Mutating an antibody Fv against an HTH luxR-type domain-containing protein

The target, an HTH luxR-type domain-containing protein: MSSKTPHEHRQTRDIVLSDRERQYLGLVARGKHPSHVALITGADETEVKDTLERVRNRLGAANLLNAVSIALLRGLIEQDA

The starting Fv, with heavy and light chains each numbered sequentially: VH: QVQLQESGPGLVKPSETLSLTCTVSGFSVSSYGVHWVRQAPGKGLEWLGVITSNGGTGYNTPFTSRLTISVDTSKNQFSLKLSSVTAADTAVYYCARLNIFTLDHWGQGTLVTVSS VL: EIVLTQSPDFQSVTPKEKVTITCRASQSVYNLLHWYQQKPDQSPKLLIKHKSTLESGIPSRFSGSGSGTDFTLTINSLEAEDAATYYCQQSFELPLTFGQGTKLEIK

Structure prediction before any mutation:
């Protein structure tokens, strides 16, 4: 089911990450490979990779590292204090 | 309603293999994995290992040579085998459902005593 | 592997008082720190997940907070039924590890 709003560009200021998305991206930000994320979460590795790709796309990021950087700068994932 | 129940022999002789099953209902073993955790009498919780819904496993380091965790999709069951047991393996054994980094439903636990 | 150290090991408390239990990790676990309650002769029950998210059906008097290595479970107004042993657990990396437990009992 489509969740897009009319004419809204994919800008990070309007993005809300689900708990799953936030945790996957947060683990990747801390150096965890998707296969390790899958084992810790019980998810399929393909699902982890697909979720990360969707998040990357929604953030307008060129790659996963860029997605992590954007998410940290915008406060979309937690940073250690 | 999600339920997990551990079963197996309550008494195992030293050097033998401890074998347990975790029978689940309210979810499919093809959709969720489980963790196995044990608790020695009067002690804290010790993680043993995990099996994911697609059969991936991870074991705690002290148990890598003795522990096997498996799944039987036709019976909707998980299994644990721990070989070469000693008195130190006496504990209540739990299986718990893995859900989004957490152990959200636990079985009632089954006590296994290792004694001659 | 990541060691979780809880404090205190034991606390005797009066009903309606505020109780604070801490959990310190030997390295950052991000927000992947969870709290379980275990009453005598029962299996553990998930209370708080992902540092601060209350599990469904858990009373709002329970809350969690912290960051990275230092985490806190708070019971704002203790009820008699809260007498139990409480464990923190990290899922940042395998092996999963638990704190040694904090036993609460009612004065």
């Amino acid at each position: 089911m489509s969740s897009k709003t009319p004419h809204e560009h994919r800008q990070t200021r309007d993005i809300v990450l689900s708990d799953r998305e936030r945790q996957y991206l947060g683990l990747v930000a801390r150096g965890k490979h998707p296969s390790h994320v899958a084992l810790i979460t019980g998810a399929d590795e393909t699902e982890v990779k697909d979720t990360l790709e969707r998040v990357r796309n929604r953030l307008g990021a060129a790659n996963l590292l860029n997605a992590v950087s954007i998410a940290l700068l915008r406060g979309l994932i937690e940073q250690d204090a | 309603q999600v339920q997990l129940q551990e079963s197996g022999p309550g008494l195992v002789k030293p050097s033998e293999t401890l074998s347990l099953t975790c029978t689940v209902s309210g979810f499919s073993v093809s959709s969720y994995g489980v963790h196995w955790v044990r608790q020695a009498p009067g002690k804290g919780l010790e993680w043993l290992g995990v099996i994911t819904s697609n059969g991936g496993t991870g074991y705690n380091t002290p148990f890598t040579s003795r522990l096997t965790i498996s799944v039987d999709t036709s019976k909707n069951q998980f299994s644990l085998k721990l070989s070469s047991v000693t008195a130190a393996d006496t504990a209540v054994y739990y299986c718990a459902r893995l859900n989004i980094f957490t152990l959200d439903h636990w079985g009632q636990g089954t006590l296994v005593t290792v004694s001659s | 592997e990541i060691v979780l150290t809880q404090s205190p090991d034991f606390q005797s408390v009066t009903p309606k008082e505020k109780v604070t239990i801490t959990c310190r990790a030997s390295q950052s676990v991000y927000n992947l720190l969870h709290w379980y309650q275990q009453k005598p002769d029962q299996s553990p029950k998930l209370l708080i997940k992902h540092k601060s998210t209350l599990e469904s059906g858990i009373p709002s008097r329970f809350s969690g907070s912290g960051s990275g290595t230092d985490f806190t479970l708070t019971i704002n107004s203790l009820e008699a039924e809260d007498a139990a042993t409480y464990y923190c657990q990290q899922s940042f990396e395998l092996p999963l590890t638990f704190g040694q437990g904090t036993k609460l009992e009612i004065k």

Every structure and outcome here was computed, and none was confirmed by experiment.

Step 1. Aspartate in place of heavy Asn54 was a predicted regression from the starting design, which remained the baseline. The asparagine, in CDR-H2, had hydrogen-bonded to target Asp44, and the mutant could not be placed reliably on the target. Setting one acid beside another may have been more than this interface could absorb.

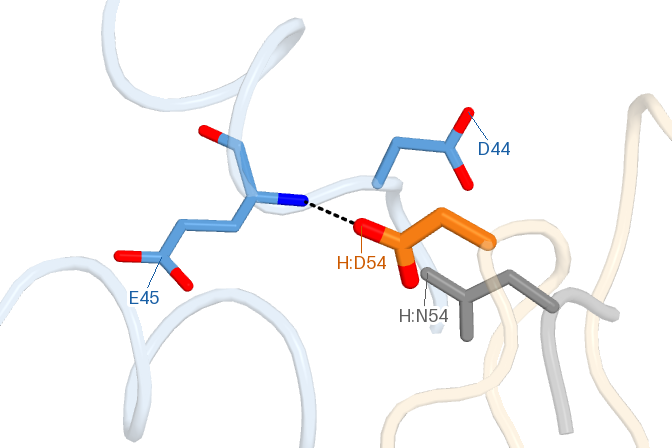
Aspartate (orange) in place of heavy Asn54 (gray), with target Asp44 and Glu45 in blue. Dashes in these pictures mark polar contacts in a single prediction; the text goes by what most predictions agree on, which may be fewer bonds.

Step 2. With phenylalanine in place of light Tyr30, predicted binding deteriorated. The CDR-L1 tyrosine had rested against target Gly26, Arg30 and Glu78 and hydrogen-bonded to the Glu78 backbone. The mutant's placement was uncertain, but since phenylalanine lacks only the hydroxyl, the starting design may have depended on that bond.

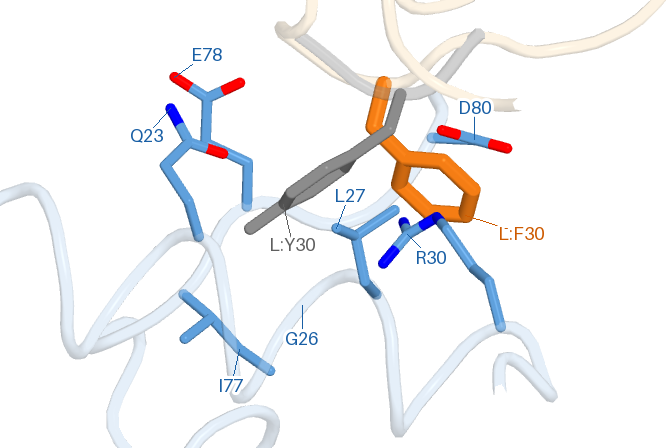
Phenylalanine in place of light Tyr30, overlaid on the earlier design's pose, with target Gly26, Arg30 and Glu78.

Step 3. Tyrosine in place of light Lys51 looked like a wash in the prediction, so lysine stayed. This CDR-L2 lysine had formed a salt bridge with target Glu78, whereas tyrosine found no lasting contact. The charge pair apparently contributed little.

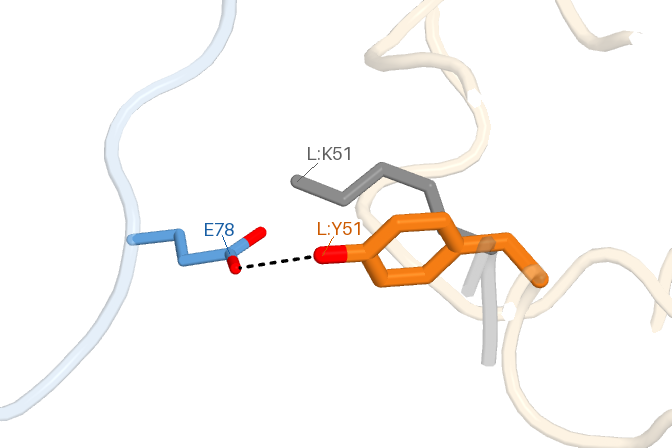
Tyrosine in place of light Lys51, with target Glu78.

Step 4. For tryptophan in place of heavy Leu98, the model gave impaired binding. The CDR-H3 leucine had lain against target Thr41 and Gly42, where a helix gives way to a loop. No dependable arrangement emerged for the mutant, perhaps because the indole ring was too bulky there.

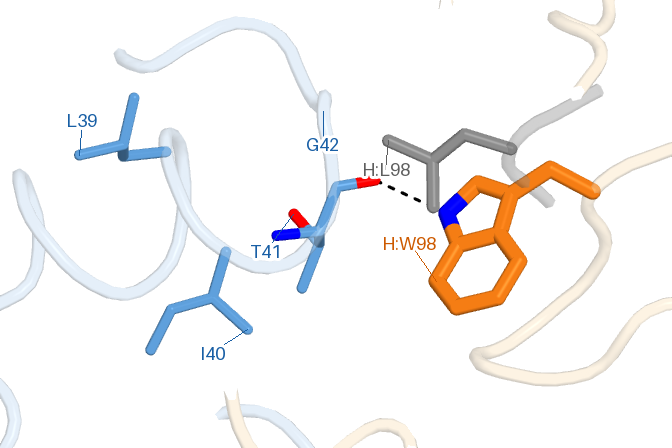
Tryptophan in place of heavy Leu98, with target Leu39 through Gly42.

Step 5. Serine in place of heavy Phe101 was a predicted improvement and became the baseline. The CDR-H3 phenylalanine had contacted target Gln23, Leu27, Ile40 and Thr41, while serine only grazed the last two. Heavy Ile100 and light His50 now reached target Gln23, although light Leu94 lost target Ile40. Removing the ring may have let neighboring residues settle against the target.

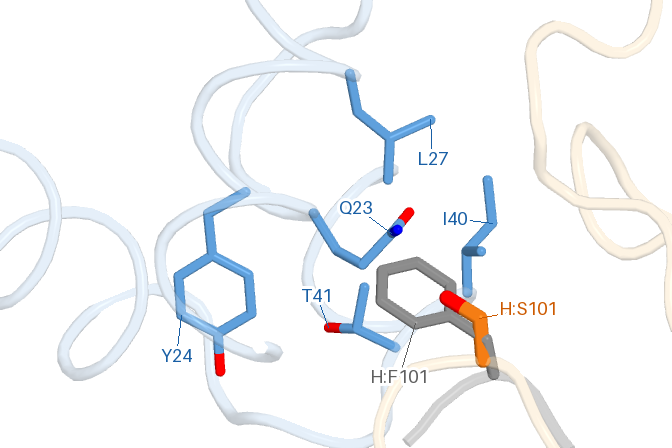
Serine in place of heavy Phe101, with target Gln23, Leu27, Ile40 and Thr41.

Step 6. With methionine in place of heavy Ser101, predicted binding deteriorated sharply, and serine stayed. Serine had just brushed target Ile40 and Thr41, and the mutant complex could not be modelled with confidence. Taken with the phenylalanine result, this suggested that the position suited a small side chain better than a large hydrophobic one.

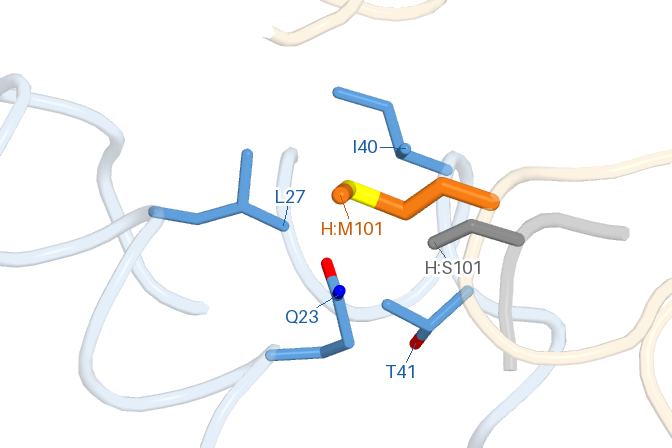
Methionine in place of heavy Ser101, with target Gln23, Leu27, Ile40 and Thr41.

Step 7. Aspartate in place of heavy Asn99 looked about even in the model and was not kept. Both versions of this CDR-H3 residue only skimmed target Arg20 and Thr41. An acid can pair with arginine, but no salt bridge appeared, which probably explained the lack of gain.

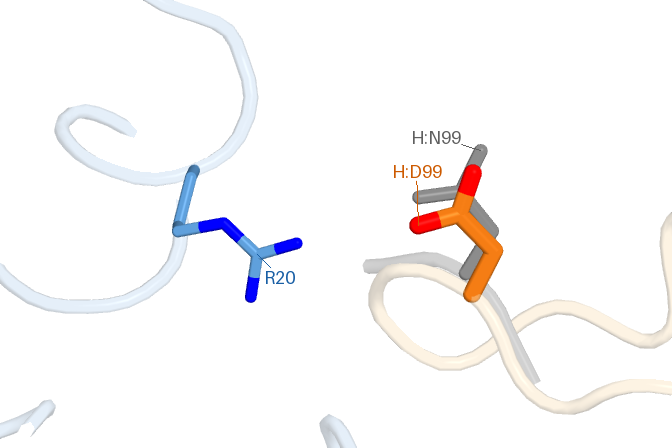
Aspartate in place of heavy Asn99, with target Arg20.

Step 8. For phenylalanine in place of light Tyr30, now alongside heavy Ser101, the model gave essentially unaltered binding, and tyrosine stayed. The ring still met target Gly26, Arg30 and Glu78, without the hydrogen bond to the Glu78 backbone. Unlike the starting design, this baseline seemed able to spare the hydroxyl, a reminder that a mutation's effect can depend on the rest of the design.

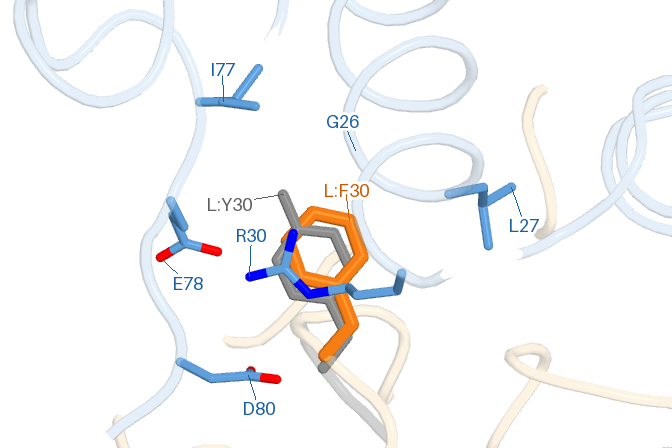
Phenylalanine in place of light Tyr30, with target Gly26, Arg30 and Glu78.

Step 9. Aspartate in place of light Ser91 was a large predicted regression from the baseline. The CDR-L3 serine had made marginal contact with target Ile40, and the mutant had no trustworthy placement. One plausible cause was the cost of stripping water from a charged group beside a hydrophobic side chain.

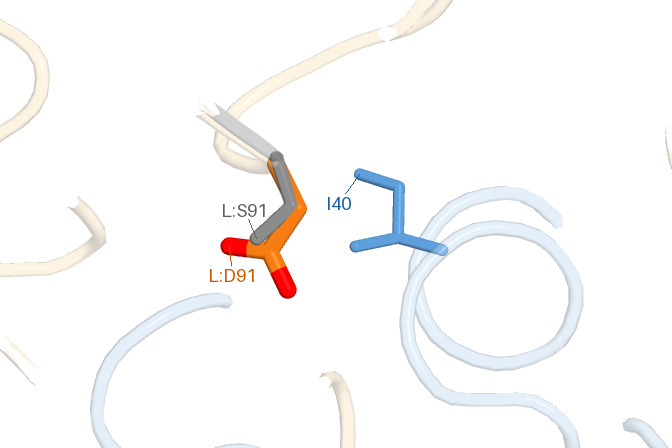
Aspartate in place of light Ser91, overlaid on the earlier design's pose, with target Ile40.

Step 10. With aspartate in place of heavy Asn54, retried on this baseline, predicted binding remained comparable, and asparagine stayed. Packing against target Asp44 gave way to a close approach of like charges. Heavy Ile100 also lost target Gln23, and light Tyr30 and Asn31 lost hydrogen bonds to target Glu78. The contacts did not explain why this cost so little.

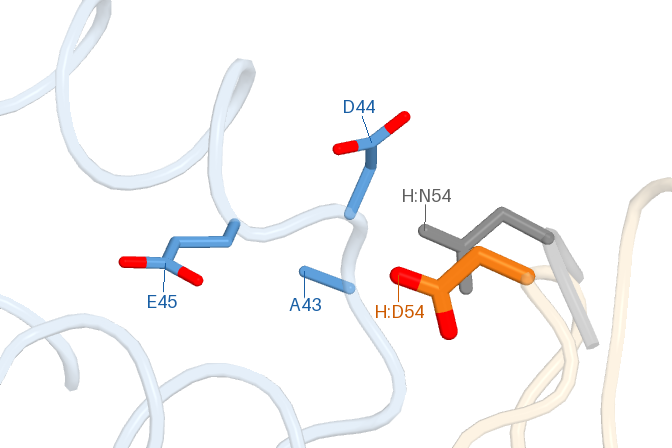
Aspartate in place of heavy Asn54, with target Ala43, Asp44 and Glu45.

Step 11. Valine in place of heavy Leu98 looked like an improvement in the prediction and joined heavy Ser101 in the baseline. Leucine had touched target Thr41 and Gly42, and valine kept only Gly42, while heavy Ser53 gained a hydrogen bond to the backbone of target Asp44. The shorter side chain may have allowed CDR-H2 to approach that loop more closely.

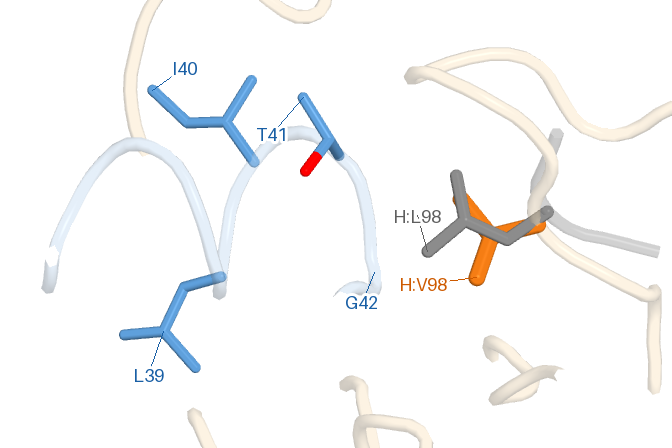
Valine in place of heavy Leu98, with target Leu39 through Gly42.

Step 12. For glycine in place of heavy Ile100, the model returned weaker binding. The CDR-H3 isoleucine had covered target Asp19, Arg20 and Gln23 and shared a backbone hydrogen bond with target Thr41, whereas glycine scarcely reached Gln23. Among other shifts, light His50 gained a hydrogen bond to target Gln23 and light Phe92 lost target Leu27. Lost packing and a more flexible loop were both plausible causes.

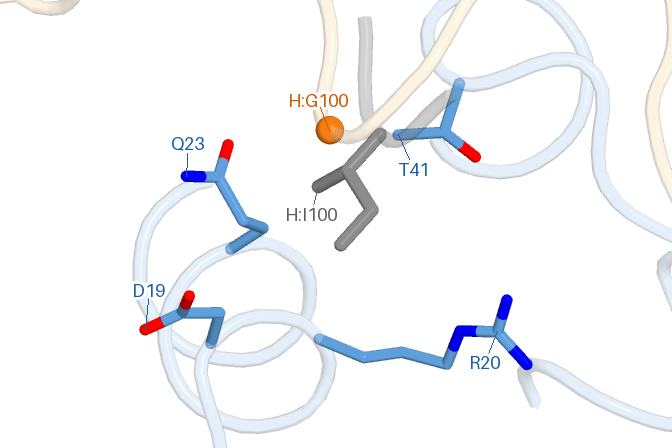
Glycine in place of heavy Ile100, with target Asp19, Arg20, Gln23 and Thr41.

Step 13. Tyrosine in place of heavy Val98 was a computed regression, so valine stayed. Where valine had met only target Gly42, tyrosine also reached Ile40 and Thr41 and hydrogen-bonded to the Ile40 backbone. Despite further hydrogen bonds elsewhere, heavy Thr52 lost target Leu39 and Gly42, and heavy Ser53 lost its bond to target Asp44. Bulk here seemed to hold CDR-H2 away, in keeping with the tryptophan result.

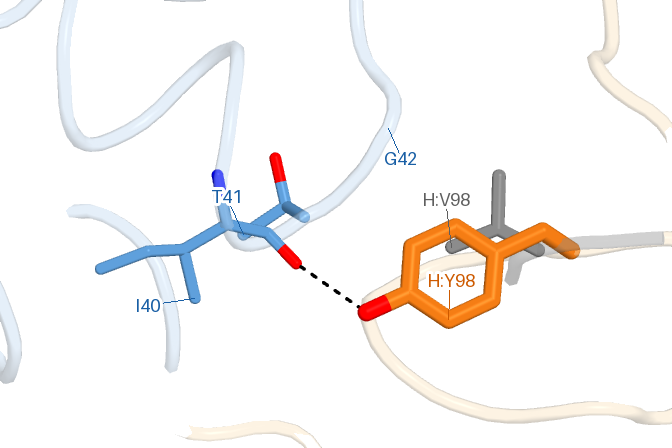
Tyrosine in place of heavy Val98, with target Ile40, Thr41 and Gly42.

Step 14. With glutamate in place of light Tyr30, predicted binding deteriorated greatly. Glutamate formed a salt bridge with target Arg30 and lay against target Asp80, but gave up tyrosine's contacts with target Gly26 and Glu78. Since phenylalanine had been tolerated in step 8, the likely problem was loss of the ring, a new charge near target acids, or both.

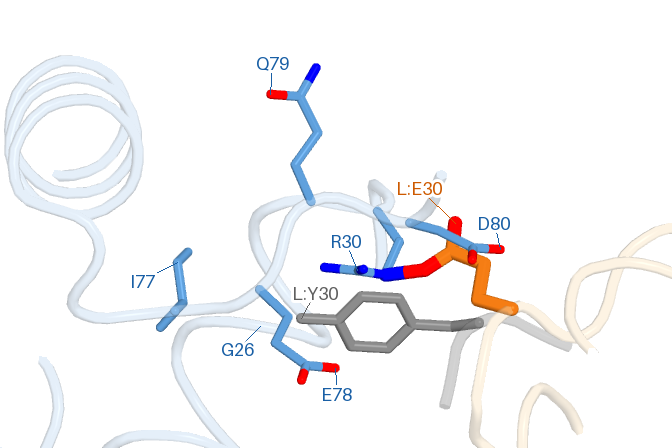
Glutamate in place of light Tyr30, with target Gly26, Arg30, Glu78 and Asp80.

Step 15. Methionine in place of light Leu32 looked like a gain in the model and entered the baseline. The CDR-L1 leucine had touched only target Leu27, while methionine spanned Gln23 and Leu27, a helical turn apart. New hydrogen bonds joined heavy Ser101 to the target Ile40 backbone and light Asn31 to target Gln23, and light Tyr30 reached target Ala81. The longer, flexible side chain probably followed the helix surface better.

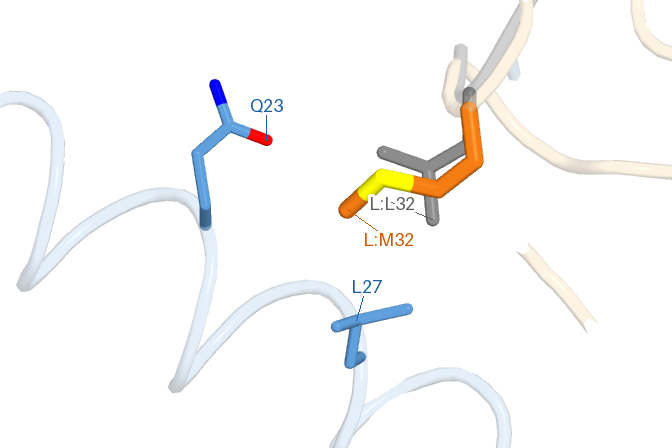
Methionine in place of light Leu32, with target Gln23 and Leu27.

Step 16. For aspartate in place of heavy Asn54 on the updated baseline, the model gave much the same binding, and the mutation was not kept. Aspartate still rested against target Asp44, but traded asparagine's hydrogen bond for a meeting of like charges. A new hydrogen bond to the target Glu45 backbone may have offset the repulsion.

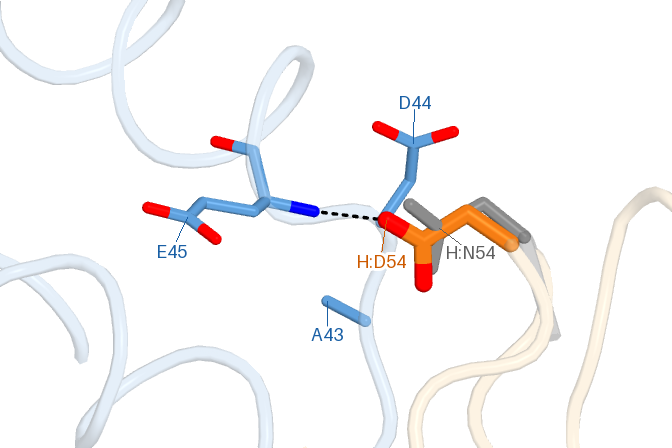
Aspartate in place of heavy Asn54, with target Ala43, Asp44 and Glu45.

Step 17. Glutamine in place of heavy Ile100 was a predicted regression, and isoleucine stayed. Glutamine made a backbone hydrogen bond with target Thr41 but lost the packing against target Asp19, Arg20 and Gln23. Heavy Thr52, Ser53 and Ser101 also lost contacts, though the light chain gained hydrogen bonds. As with glycine, the missing nonpolar packing seemed the likeliest cause.

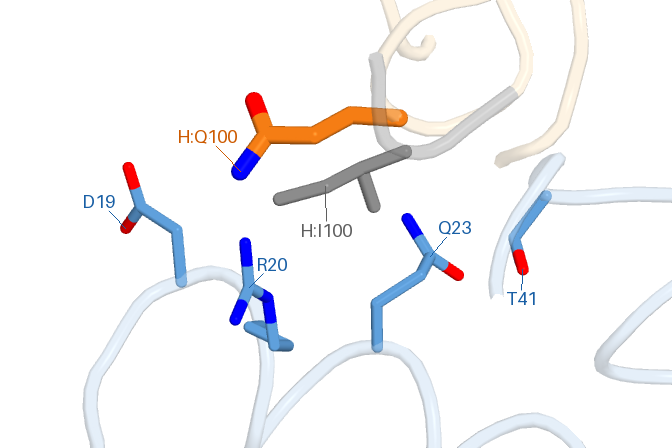
Glutamine in place of heavy Ile100, with target Asp19, Arg20, Gln23 and Thr41.

The best design combined heavy Val98, heavy Ser101 and light Met32, and was predicted to bind far better than the start, with a confidently modelled interface.

Its sequence: VH: QVQLQESGPGLVKPSETLSLTCTVSGFSVSSYGVHWVRQAPGKGLEWLGVITSNGGTGYNTPFTSRLTISVDTSKNQFSLKLSSVTAADTAVYYCARVNISTLDHWGQGTLVTVSS VL: EIVLTQSPDFQSVTPKEKVTITCRASQSVYNMLHWYQQKPDQSPKLLIKHKSTLESGIPSRFSGSGSGTDFTLTINSLEAEDAATYYCQQSFELPLTFGQGTKLEIK

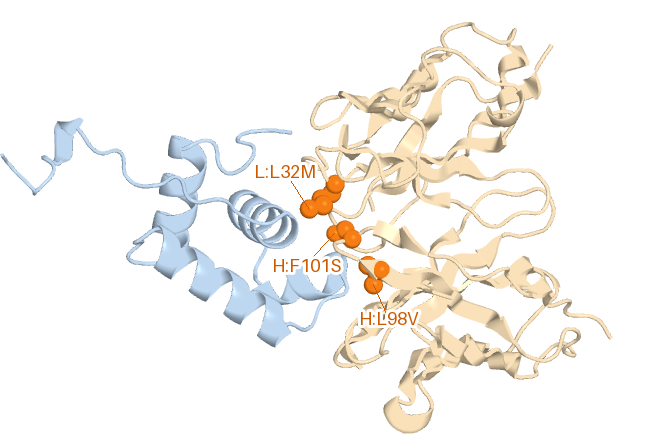
The final complex, with the target pale blue, the binder pale orange and the mutated side chains as orange spheres.

In CDR-H3, the predictions favored a nonpolar isoleucine at heavy 100 against target Asp19, Arg20 and Gln23, with compact residues around it. Heavy Val98 met target Gly42, and heavy Ser101 hydrogen-bonded to the backbone of target Ile40 and Thr41. Small polar residues at heavy 52 to 54 engaged target Leu39, Gly42 and Asp44.

On the light chain, they favored an aromatic ring at 30, against target Gly26, Arg30 and Glu78, and a flexible hydrophobic side chain at 32, across target Gln23 and Leu27. Light Phe92 and Leu94 covered target Leu27, Leu39 and Ile40, and light Glu93 paired with target Lys32, although these binder positions were never varied. Light 51 and heavy 99 tolerated the mutations tried, as did heavy 54 once heavy Ser101 was present.

The predictions disfavored bulk at heavy 98 or 101, glycine or glutamine at heavy 100, and acids at light 30 or 91. Overall, they preferred side chains that seemed to let neighboring loops meet the target together, even when the mutated residue itself touched less of it.